Editing a minibinder against L-ectoine synthase

The target is L-ectoine synthase: MIVRDFNKIIKDERERVVSDAQWSSVRMLLADDGMGFSFHITFLEPGSEHTFEYKNHFESVYCMQGKGSITDIATGETHEIKPGVMYALDKHDRHILRAEEELVMACCFNPPVTGKEVHQADGSYALESA

The starting minibinder is: MVKVELDFADGTTETVTMPQKEATALRRDAYKEAKEIFAAYVAKNGLDPYDDEIREVLRQIYRDVLKEYNEKALARHRRRAAQ

Computed backbone of the complex, before any changes:
């Protein structure tokens, strides 16, 4: 049984917190935990706009708090994000994520991330994007 | 052009249309000011900025600051409409 406390992590286990200028991620499960998926809590600041594409992972995301939008670049469709909304990138979809109010989202990646990935300029993880 | 719902201090709302870049900048600039106010508040009171209850203060500061920014945004759109 693995138990991790989000509040303890952000206070005492800062190595699990990955931050950029406008977003941060609290890593709760990673590849070496042996679950077959990784799990983290992501924060996006109000006024952020990021293009992401996860070529090597499917991602499922559940909005816990906030307000924003996700645009599917392939179709041009935009969907509202608010508490209770989930989206799944079942085709590794390239998308634009925008926050109106701070978004707090539970994110699951399968296969899992290791926590050592380098975020690329195109919004992807570097390990297999080339 | 996107529809933006502008909240105001008196509890009213007004929907305006603006370029996406303007909507993004409005929120980003308001949040930047809110973070500055929050940092001063945390430092003055010796608070833990990572405490969930304290972070809720930042969210409230942002909402209040955004209402001030919304007033300016509405005024700009009304001036453009009058020209």
């Amino acid at each position: 049984m693995i138990v991790r406390d989000f509040n303890k992590i952000i206070k005492d286990e800062r190595e699990r917190v990955v931050s950029d200028a406008q977003w941060s991620s609290v890593r709760m499960l990673l590849a070496d935990d042996g679950m077959g998926f990784s799990f983290h809590i992501t924060f996006l600041e109000p006024g952020s706009e990021h293009t992401f594409e996860y070529k090597n992972h499917f991602e499922s995301v559940y909005c816990m708090q906030g307000k924003g939008s996700i645009t599917d670049i392939a179709t041009g469709e935009t969907h509202e994000i608010k508490p209770g909304v989930m989206y799944a990138l079942d085709k590794h979809d390239r998308h634009i994520l925008r926050a109106e109010e701070e978004l707090v989202m539970a994110c699951c990646f399968n296969p899992p991330v290791t926590g050592k990935e380098v975020h690329q300029a195109d919004g992807s993880y570097a390990l297999e994007s080339a | 052009m996107v529809k933006v719902e502008l909240d105001f201090a008196d509890g009213t709302t007004e929907t305006v249309t603006m370029p996406q870049k303007e909507a993004t900048a409005l929120r980003r600039d308001a949040y930047k000011e809110a973070k500055e106010i929050f940092a001063a508040y945390v430092a003055k009171n010796g608070l833990d900025p990572y405490d969930d209850e304290i972070r809720e203060v930042l969210r409230q500061i942002y909402r209040d600051v955004l209402k001030e920014y919304n007033e300016k945004a509405l005024a700009r759109h009304r001036r453009r409409a009058a020209q």

Every structure here is computed, and every effect on binding is a prediction drawn from the modelled interface, not a measurement.

Round 1's prediction flags p.Tyr31Lys with p.Glu56Leu as far looser than the starting design, our first reference. In the reference, Tyr31 on the binder's first helix rests against target Glu45 and Pro46, while Glu56 on the second helix grazes target Gln65. The variant cannot be placed reliably on the target. Losing an aromatic ring against proline is a plausible cause, though the two edits cannot be separated.

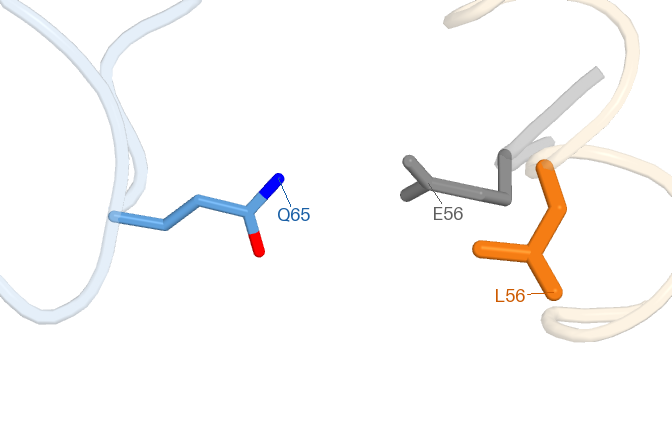
The p.Glu56Leu edit near target Gln65, overlaid on the reference pose, with the old side chain gray, the new one orange and the target's residues blue. Dashes in these pictures mark polar contacts in a single prediction; the text counts only contacts that most of the models share.

In round 2, the predicted outcome of p.Lys35Pro is a large loss of binding. Lys35, on the binder's first helix, forms a salt bridge with target Glu45, and with proline there, no convincing arrangement of the complex emerges. Proline both removes the charge and tends to break helices, so either effect could be responsible.

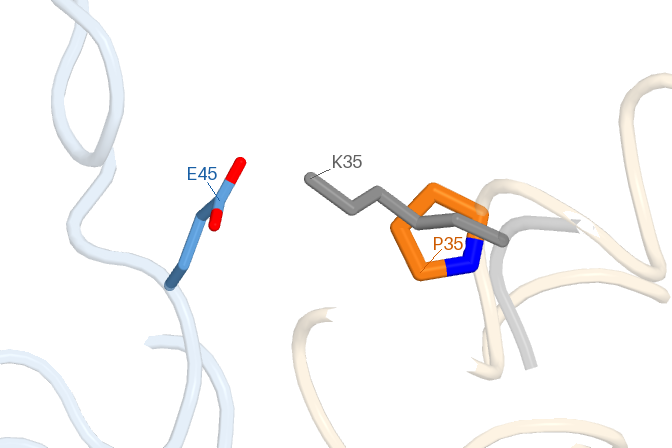
The p.Lys35Pro edit beside target Glu45, overlaid on the reference pose.

With p.Lys35Asn and p.Tyr50Gln in round 3, the binder's predicted hold loosens sharply. Asparagine is short and neutral, so it cannot keep the salt bridge to target Glu45. The binder also gives up its loop residue Tyr50, which lies against target Ile10 and Arg14 and hydrogen bonds to the latter. The variant's placement is too uncertain to show what either new side chain does.

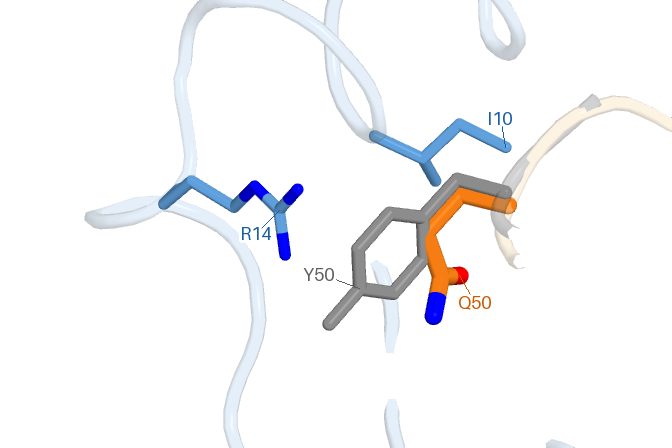
The p.Tyr50Gln edit with target Ile10 and Arg14, overlaid on the reference pose.

In round 4, the p.Asp52Gln variant's engagement with the target is predicted to intensify. Asp52, on the binder's second helix, has no lasting contact, whereas glutamine settles against target Phe6. A longer, uncharged side chain probably suits this aromatic neighbour better than a short carboxylate does. This variant becomes the reference.

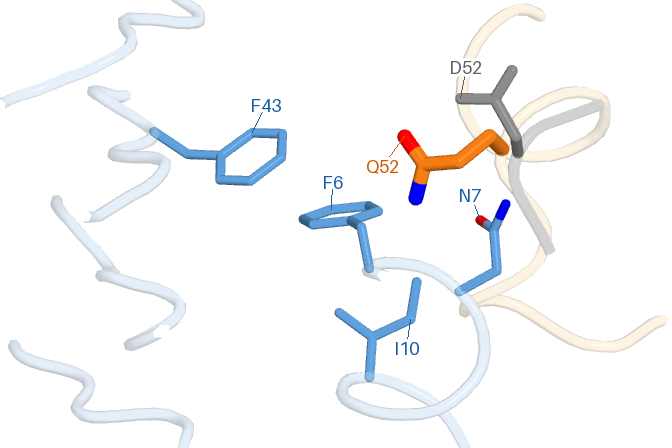
The p.Asp52Gln edit with target Phe6, Asn7, Ile10 and Phe43.

Round 5's variant, carrying p.Gln20Glu, p.Lys21Glu and p.Gln52Pro, is predicted to bind less strongly. On the binder's first helix, Glu20 keeps glutamine's contact with target Arg98 and adds a salt bridge, while position 21 stays out of the interface. Pro52, however, leaves target Phe6 and only brushes Asn7. That loss may outweigh the new charge pair, and the reference keeps Gln52.

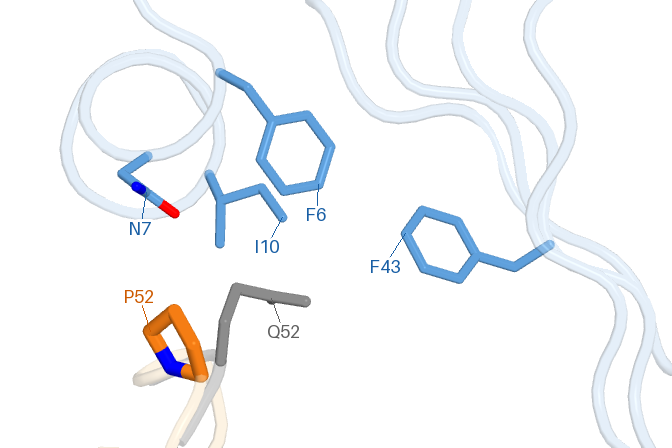
The p.Gln52Pro edit with target Phe6, Asn7, Ile10 and Phe43.

On round 6's prediction, p.Lys35Val, p.Glu56Ile and p.Tyr62Phe would make binding much weaker. Val35 drops the salt bridge to target Glu45, and Ile56 loses a faint touch on target Gln65. On the second helix, Phe62 still meets target Pro46 and adds Glu101, but lacks the hydroxyl for tyrosine's hydrogen bond to the backbone of target Glu100. Binder Tyr50 also comes away from target Arg14. The missing polar links are a likely cost, though no single edit can be blamed.

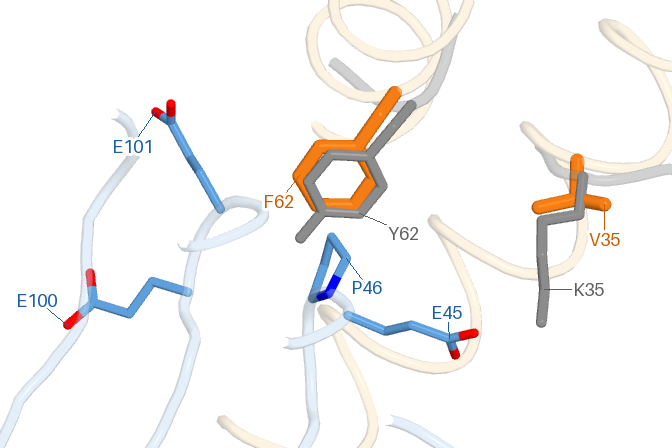
The p.Tyr62Phe and p.Lys35Val edits with target Glu45, Pro46, Glu100 and Glu101.

Round 7's prediction flags p.Arg27His with p.Arg28Tyr as far looser than the reference. Both arginines sit on the binder's first helix, where Arg27 lies along target Glu100 and pairs with its charge, and Arg28 contacts target Gly47. The variant has no dependable docking position. Removing positive charge next to this acidic stretch may contribute, but that is only an inference.

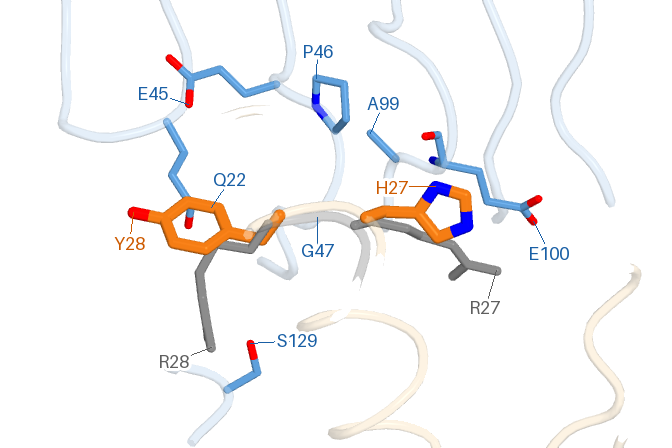
The p.Arg27His and p.Arg28Tyr edits near target Pro46, Gly47 and Glu100, overlaid on the reference pose.

In round 8, the expected outcome of p.Arg27Tyr alone is a loss of binding. The salt bridge to target Glu100 disappears, and the binder docks differently, with Tyr27 against target Ile10 and Lys11. In this version of the binder, arginine seems to help set the orientation. The reference stands.

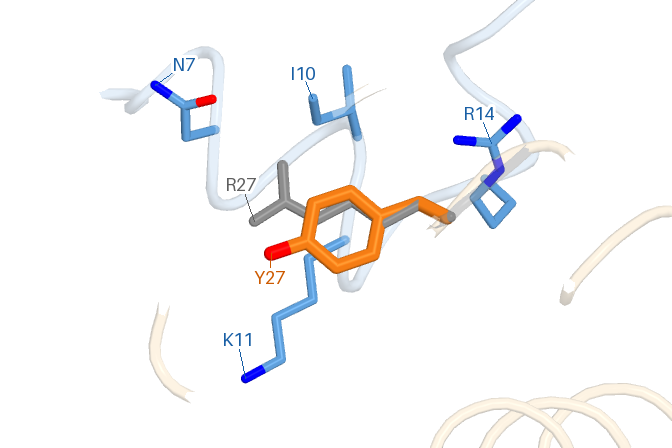
The p.Arg27Tyr edit with target Asn7, Ile10, Lys11 and Arg14, the old binder overlaid on the variant's pose.

With p.Arg27Ala, p.Asp48Tyr and p.Arg59Lys in round 9, the modelled hold loosens greatly. Ala27 only skims target Pro46, Gly47 and Glu100. In the binder's loop, position 48 swaps a glancing contact with target Lys11 for equally faint ones with Ile10 and Arg14. On the second helix, Arg59 leans on target Gln65 and forms a salt bridge with Glu102, whereas lysine only hydrogen bonds to Gln65. Binder Tyr50 again leaves target Arg14. Losing charge pairs on both helices, with little packing in return, may explain the drop.

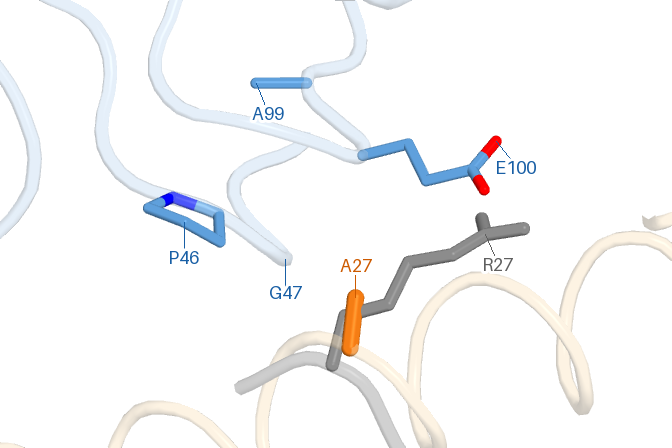
The p.Arg27Ala edit with target Pro46, Gly47, Ala99 and Glu100.

In round 10, the p.Glu5Lys variant's engagement is expected to remain steady. Position 5 is on the binder's first strand, and neither side chain keeps up a contact with the target, which fits a charge reversal having so little effect. The reference is unchanged.

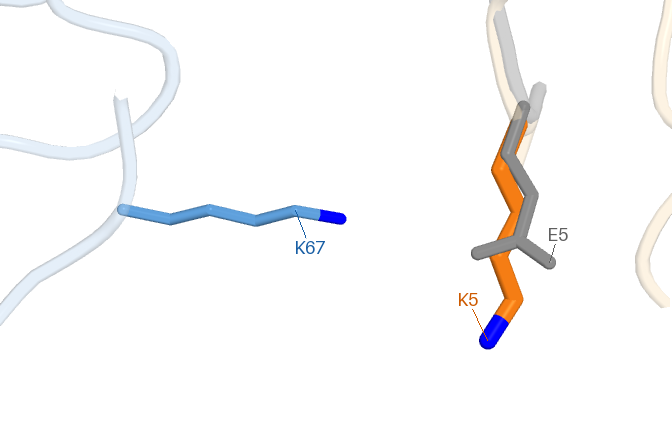
The p.Glu5Lys edit with target Lys67.

Round 11's p.Arg63Lys variant is predicted to bind about as strongly as the reference. Arg63, on the binder's second helix, hardly reaches target Glu101, and lysine loses even that. The contact appears dispensable, and the edit is not kept.

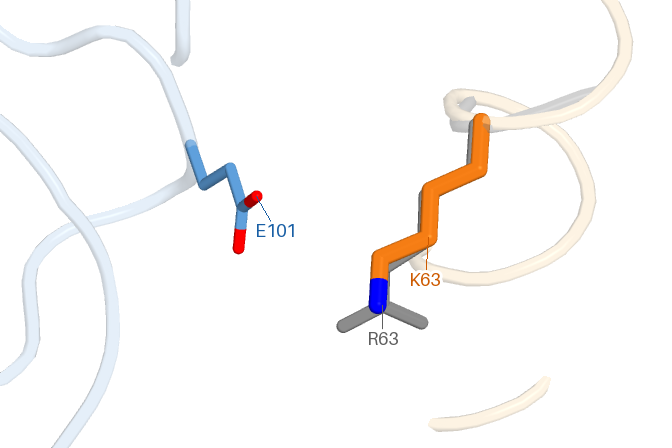
The p.Arg63Lys edit with target Glu101.

On round 12's prediction, p.Lys21Glu with p.Tyr31Lys would make binding much weaker. As in round 1, the binder finds no reliable seat. Its Lys21 has no regular partner to lose, so suspicion falls on removing the Tyr31 ring from target Glu45 and Pro46. A flexible, charged lysine is presumably a poor substitute for that flat surface, although neither round tests it alone.

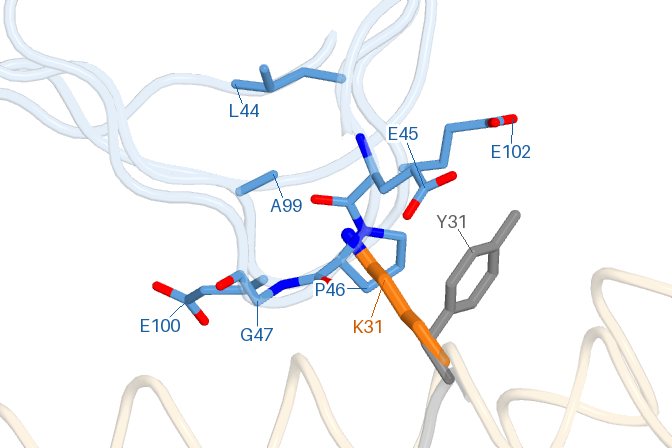
The p.Tyr31Lys edit near target Glu45, Pro46 and Glu100, overlaid on the reference pose.

Round 13's prediction flags p.Gln20Arg with p.Arg55Gln as looser than the reference. Arg20 still contacts target Arg98, but now brings like charges together. On the binder's second helix, Gln55 loses arginine's salt bridge to target Glu102 and finds nothing in its place. Added repulsion and lost attraction could both contribute, and neither edit is kept.

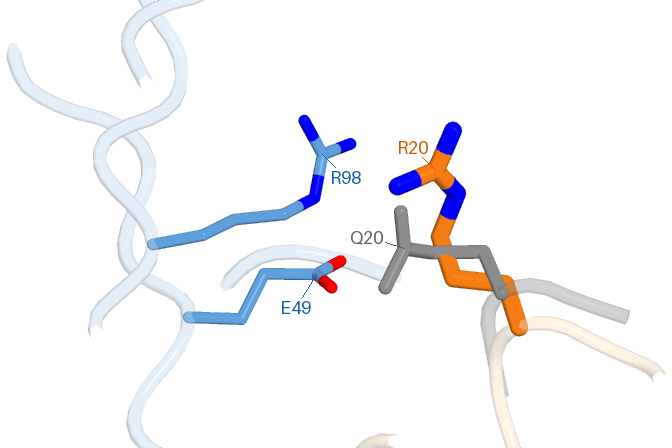
The p.Gln20Arg edit with target Glu49 and Arg98.

In round 14, the computed outcome of p.Tyr50Glu with p.Glu71Val is a gain in binding. Glu50 gives up tyrosine's packing against target Arg14 and merely grazes Ile10, while position 71, on the second helix, has no persistent target contact before or after. These contacts do not explain the gain, but they suggest that Tyr50 is not essential. Both edits enter the reference.

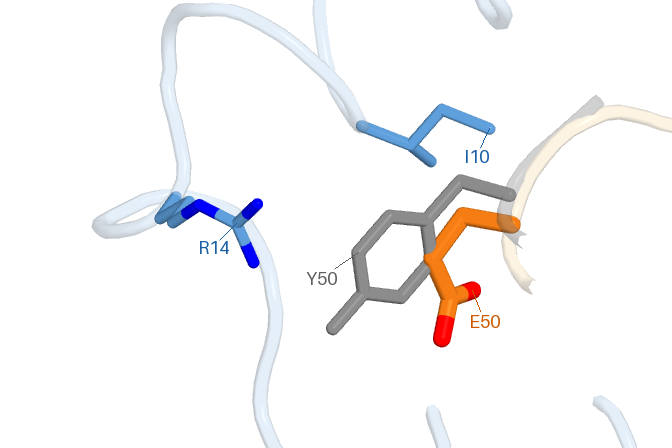
The p.Tyr50Glu edit with target Ile10 and Arg14.

With p.Arg27Trp, p.Gln52Trp and p.Tyr62Thr in round 15, the predicted hold loosens. Trp52 extends the contact at target Phe6 to Phe43 and Val104. Trp27, though, meets target Glu100 without a salt bridge, and the short Thr62 scarcely reaches target Pro46 and loses the hydrogen bond to the Glu100 backbone. The extra hydrophobic contact apparently does not make up for these losses, and its own value remains unknown.

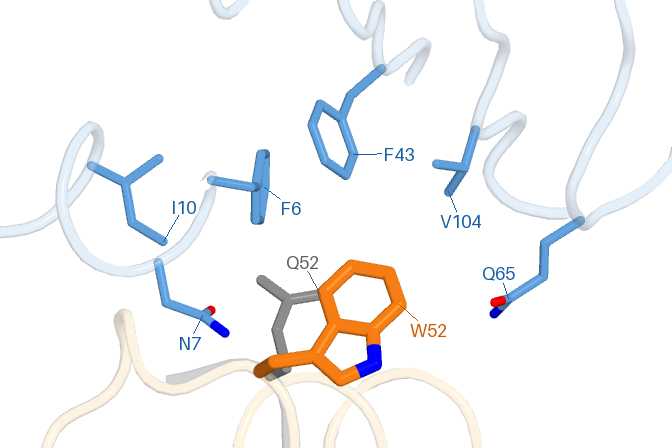
The p.Gln52Trp edit with target residues including Phe6, Phe43 and Val104.

Round 16 combines p.Glu5Lys, p.Thr24Asn and p.Arg27Tyr, and the variant's predicted engagement intensifies. Tyr27 trades the salt bridge for broader packing across target Pro46, Gly47 and Glu100, a surface that plausibly suits a flat ring. On the same helix, Asn24 hydrogen bonds to target Glu49, as Thr24 does in the reference. Lys5 loses a marginal contact with target Lys67, and binder Tyr62 gains packing against target Glu101. All three edits are carried forward.

The same tyrosine lowers predicted binding in round 8, where the binder docks differently. Here it has two companion edits and a reference that includes round 14's changes. Its value thus seems to depend on the rest of the binder, though which difference matters is unresolved.

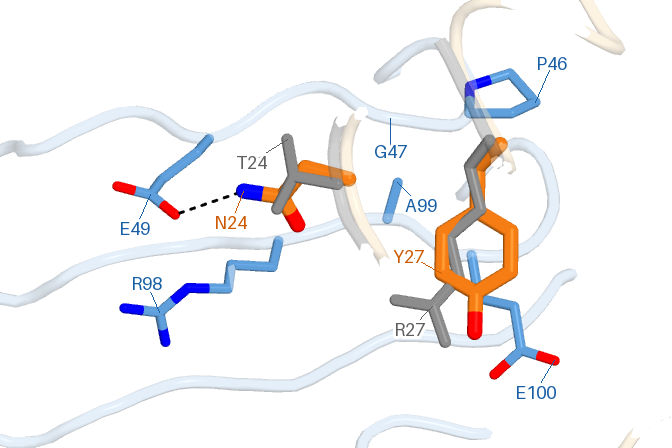
The p.Arg27Tyr and p.Thr24Asn edits with target Pro46, Gly47, Glu49 and Glu100.

Round 17's variant, with p.Glu50Met and p.Arg59Lys, is expected to bind about as strongly as the reference. Met50 turns a light touch on target Ile10 into fuller packing. Lys59 hydrogen bonds to target Gln65 but again lacks the salt bridge to Glu102, and binder Glu56 loses the hydrogen bond it makes to Gln65 in the reference. Gains and losses may cancel, or each may be small. Neither edit is kept.

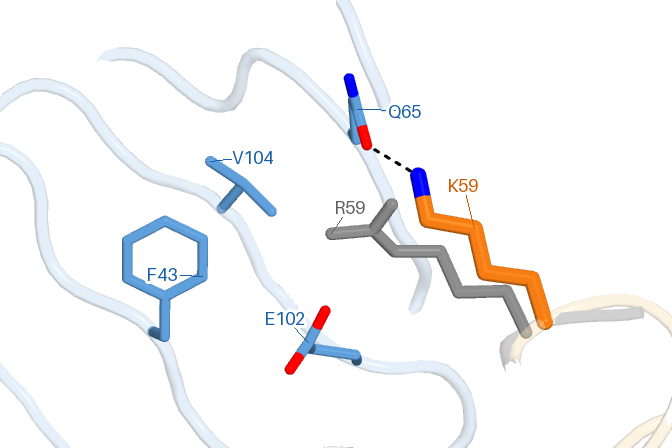
The p.Arg59Lys edit with target Phe43, Gln65, Glu102 and Val104.

The best design overall comes from round 16 and is predicted to bind far better than the start. It carries p.Glu5Lys, p.Thr24Asn, p.Arg27Tyr, p.Tyr50Glu, p.Asp52Gln and p.Glu71Val.

Its sequence is: MVKVKLDFADGTTETVTMPQKEANALYRDAYKEAKEIFAAYVAKNGLDPEDQEIREVLRQIYRDVLKEYNVKALARHRRRAAQ

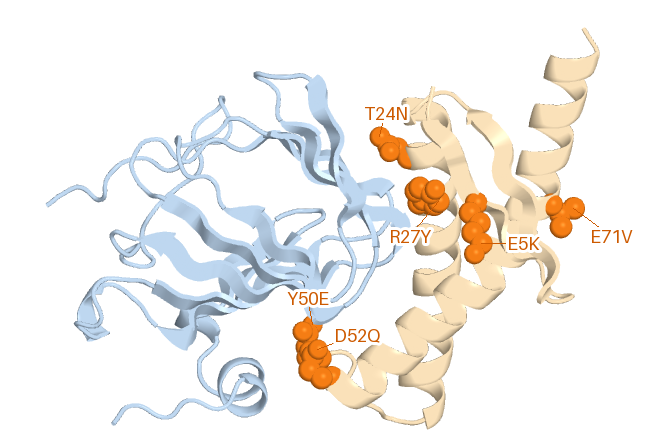
The final complex, with the target pale blue, the binder pale orange and the side chains that differ from the start as orange spheres.

Against this target, the predictions favor aromatic rings gathered around its Pro46, supplied by binder Tyr27, Tyr31 and Tyr62. Tyrosine at 62 also offers a hydrogen bond to the backbone of target Glu100. Position 27 depends on context, with arginine preferred in an earlier reference and tyrosine present in the best design.

Around those rings, they favor positive side chains facing the target's glutamates: binder Lys35 for Glu45, and Arg55 and Arg59 for Glu102, which lysine at 59 does not pair with. Binder Arg55 also rests on target Phe43. Glutamine at binder position 52, against target Phe6, is the only gain traced to a single edit. Polar residues complete the interface, with binder Gln20 on target Arg98, Asn24 bonded to target Glu49, and Glu56 bonded to target Gln65. Binder positions 5, 50 and 63 appear more forgiving.

The predictions argue against proline at helical contact positions, lysine in place of binder Tyr31, replacing Tyr62, removing the charge at 35 or 55, and placing a positive charge beside target Arg98. Most of these cautions come from combined edits, so they are best read as likely preferences of this surface.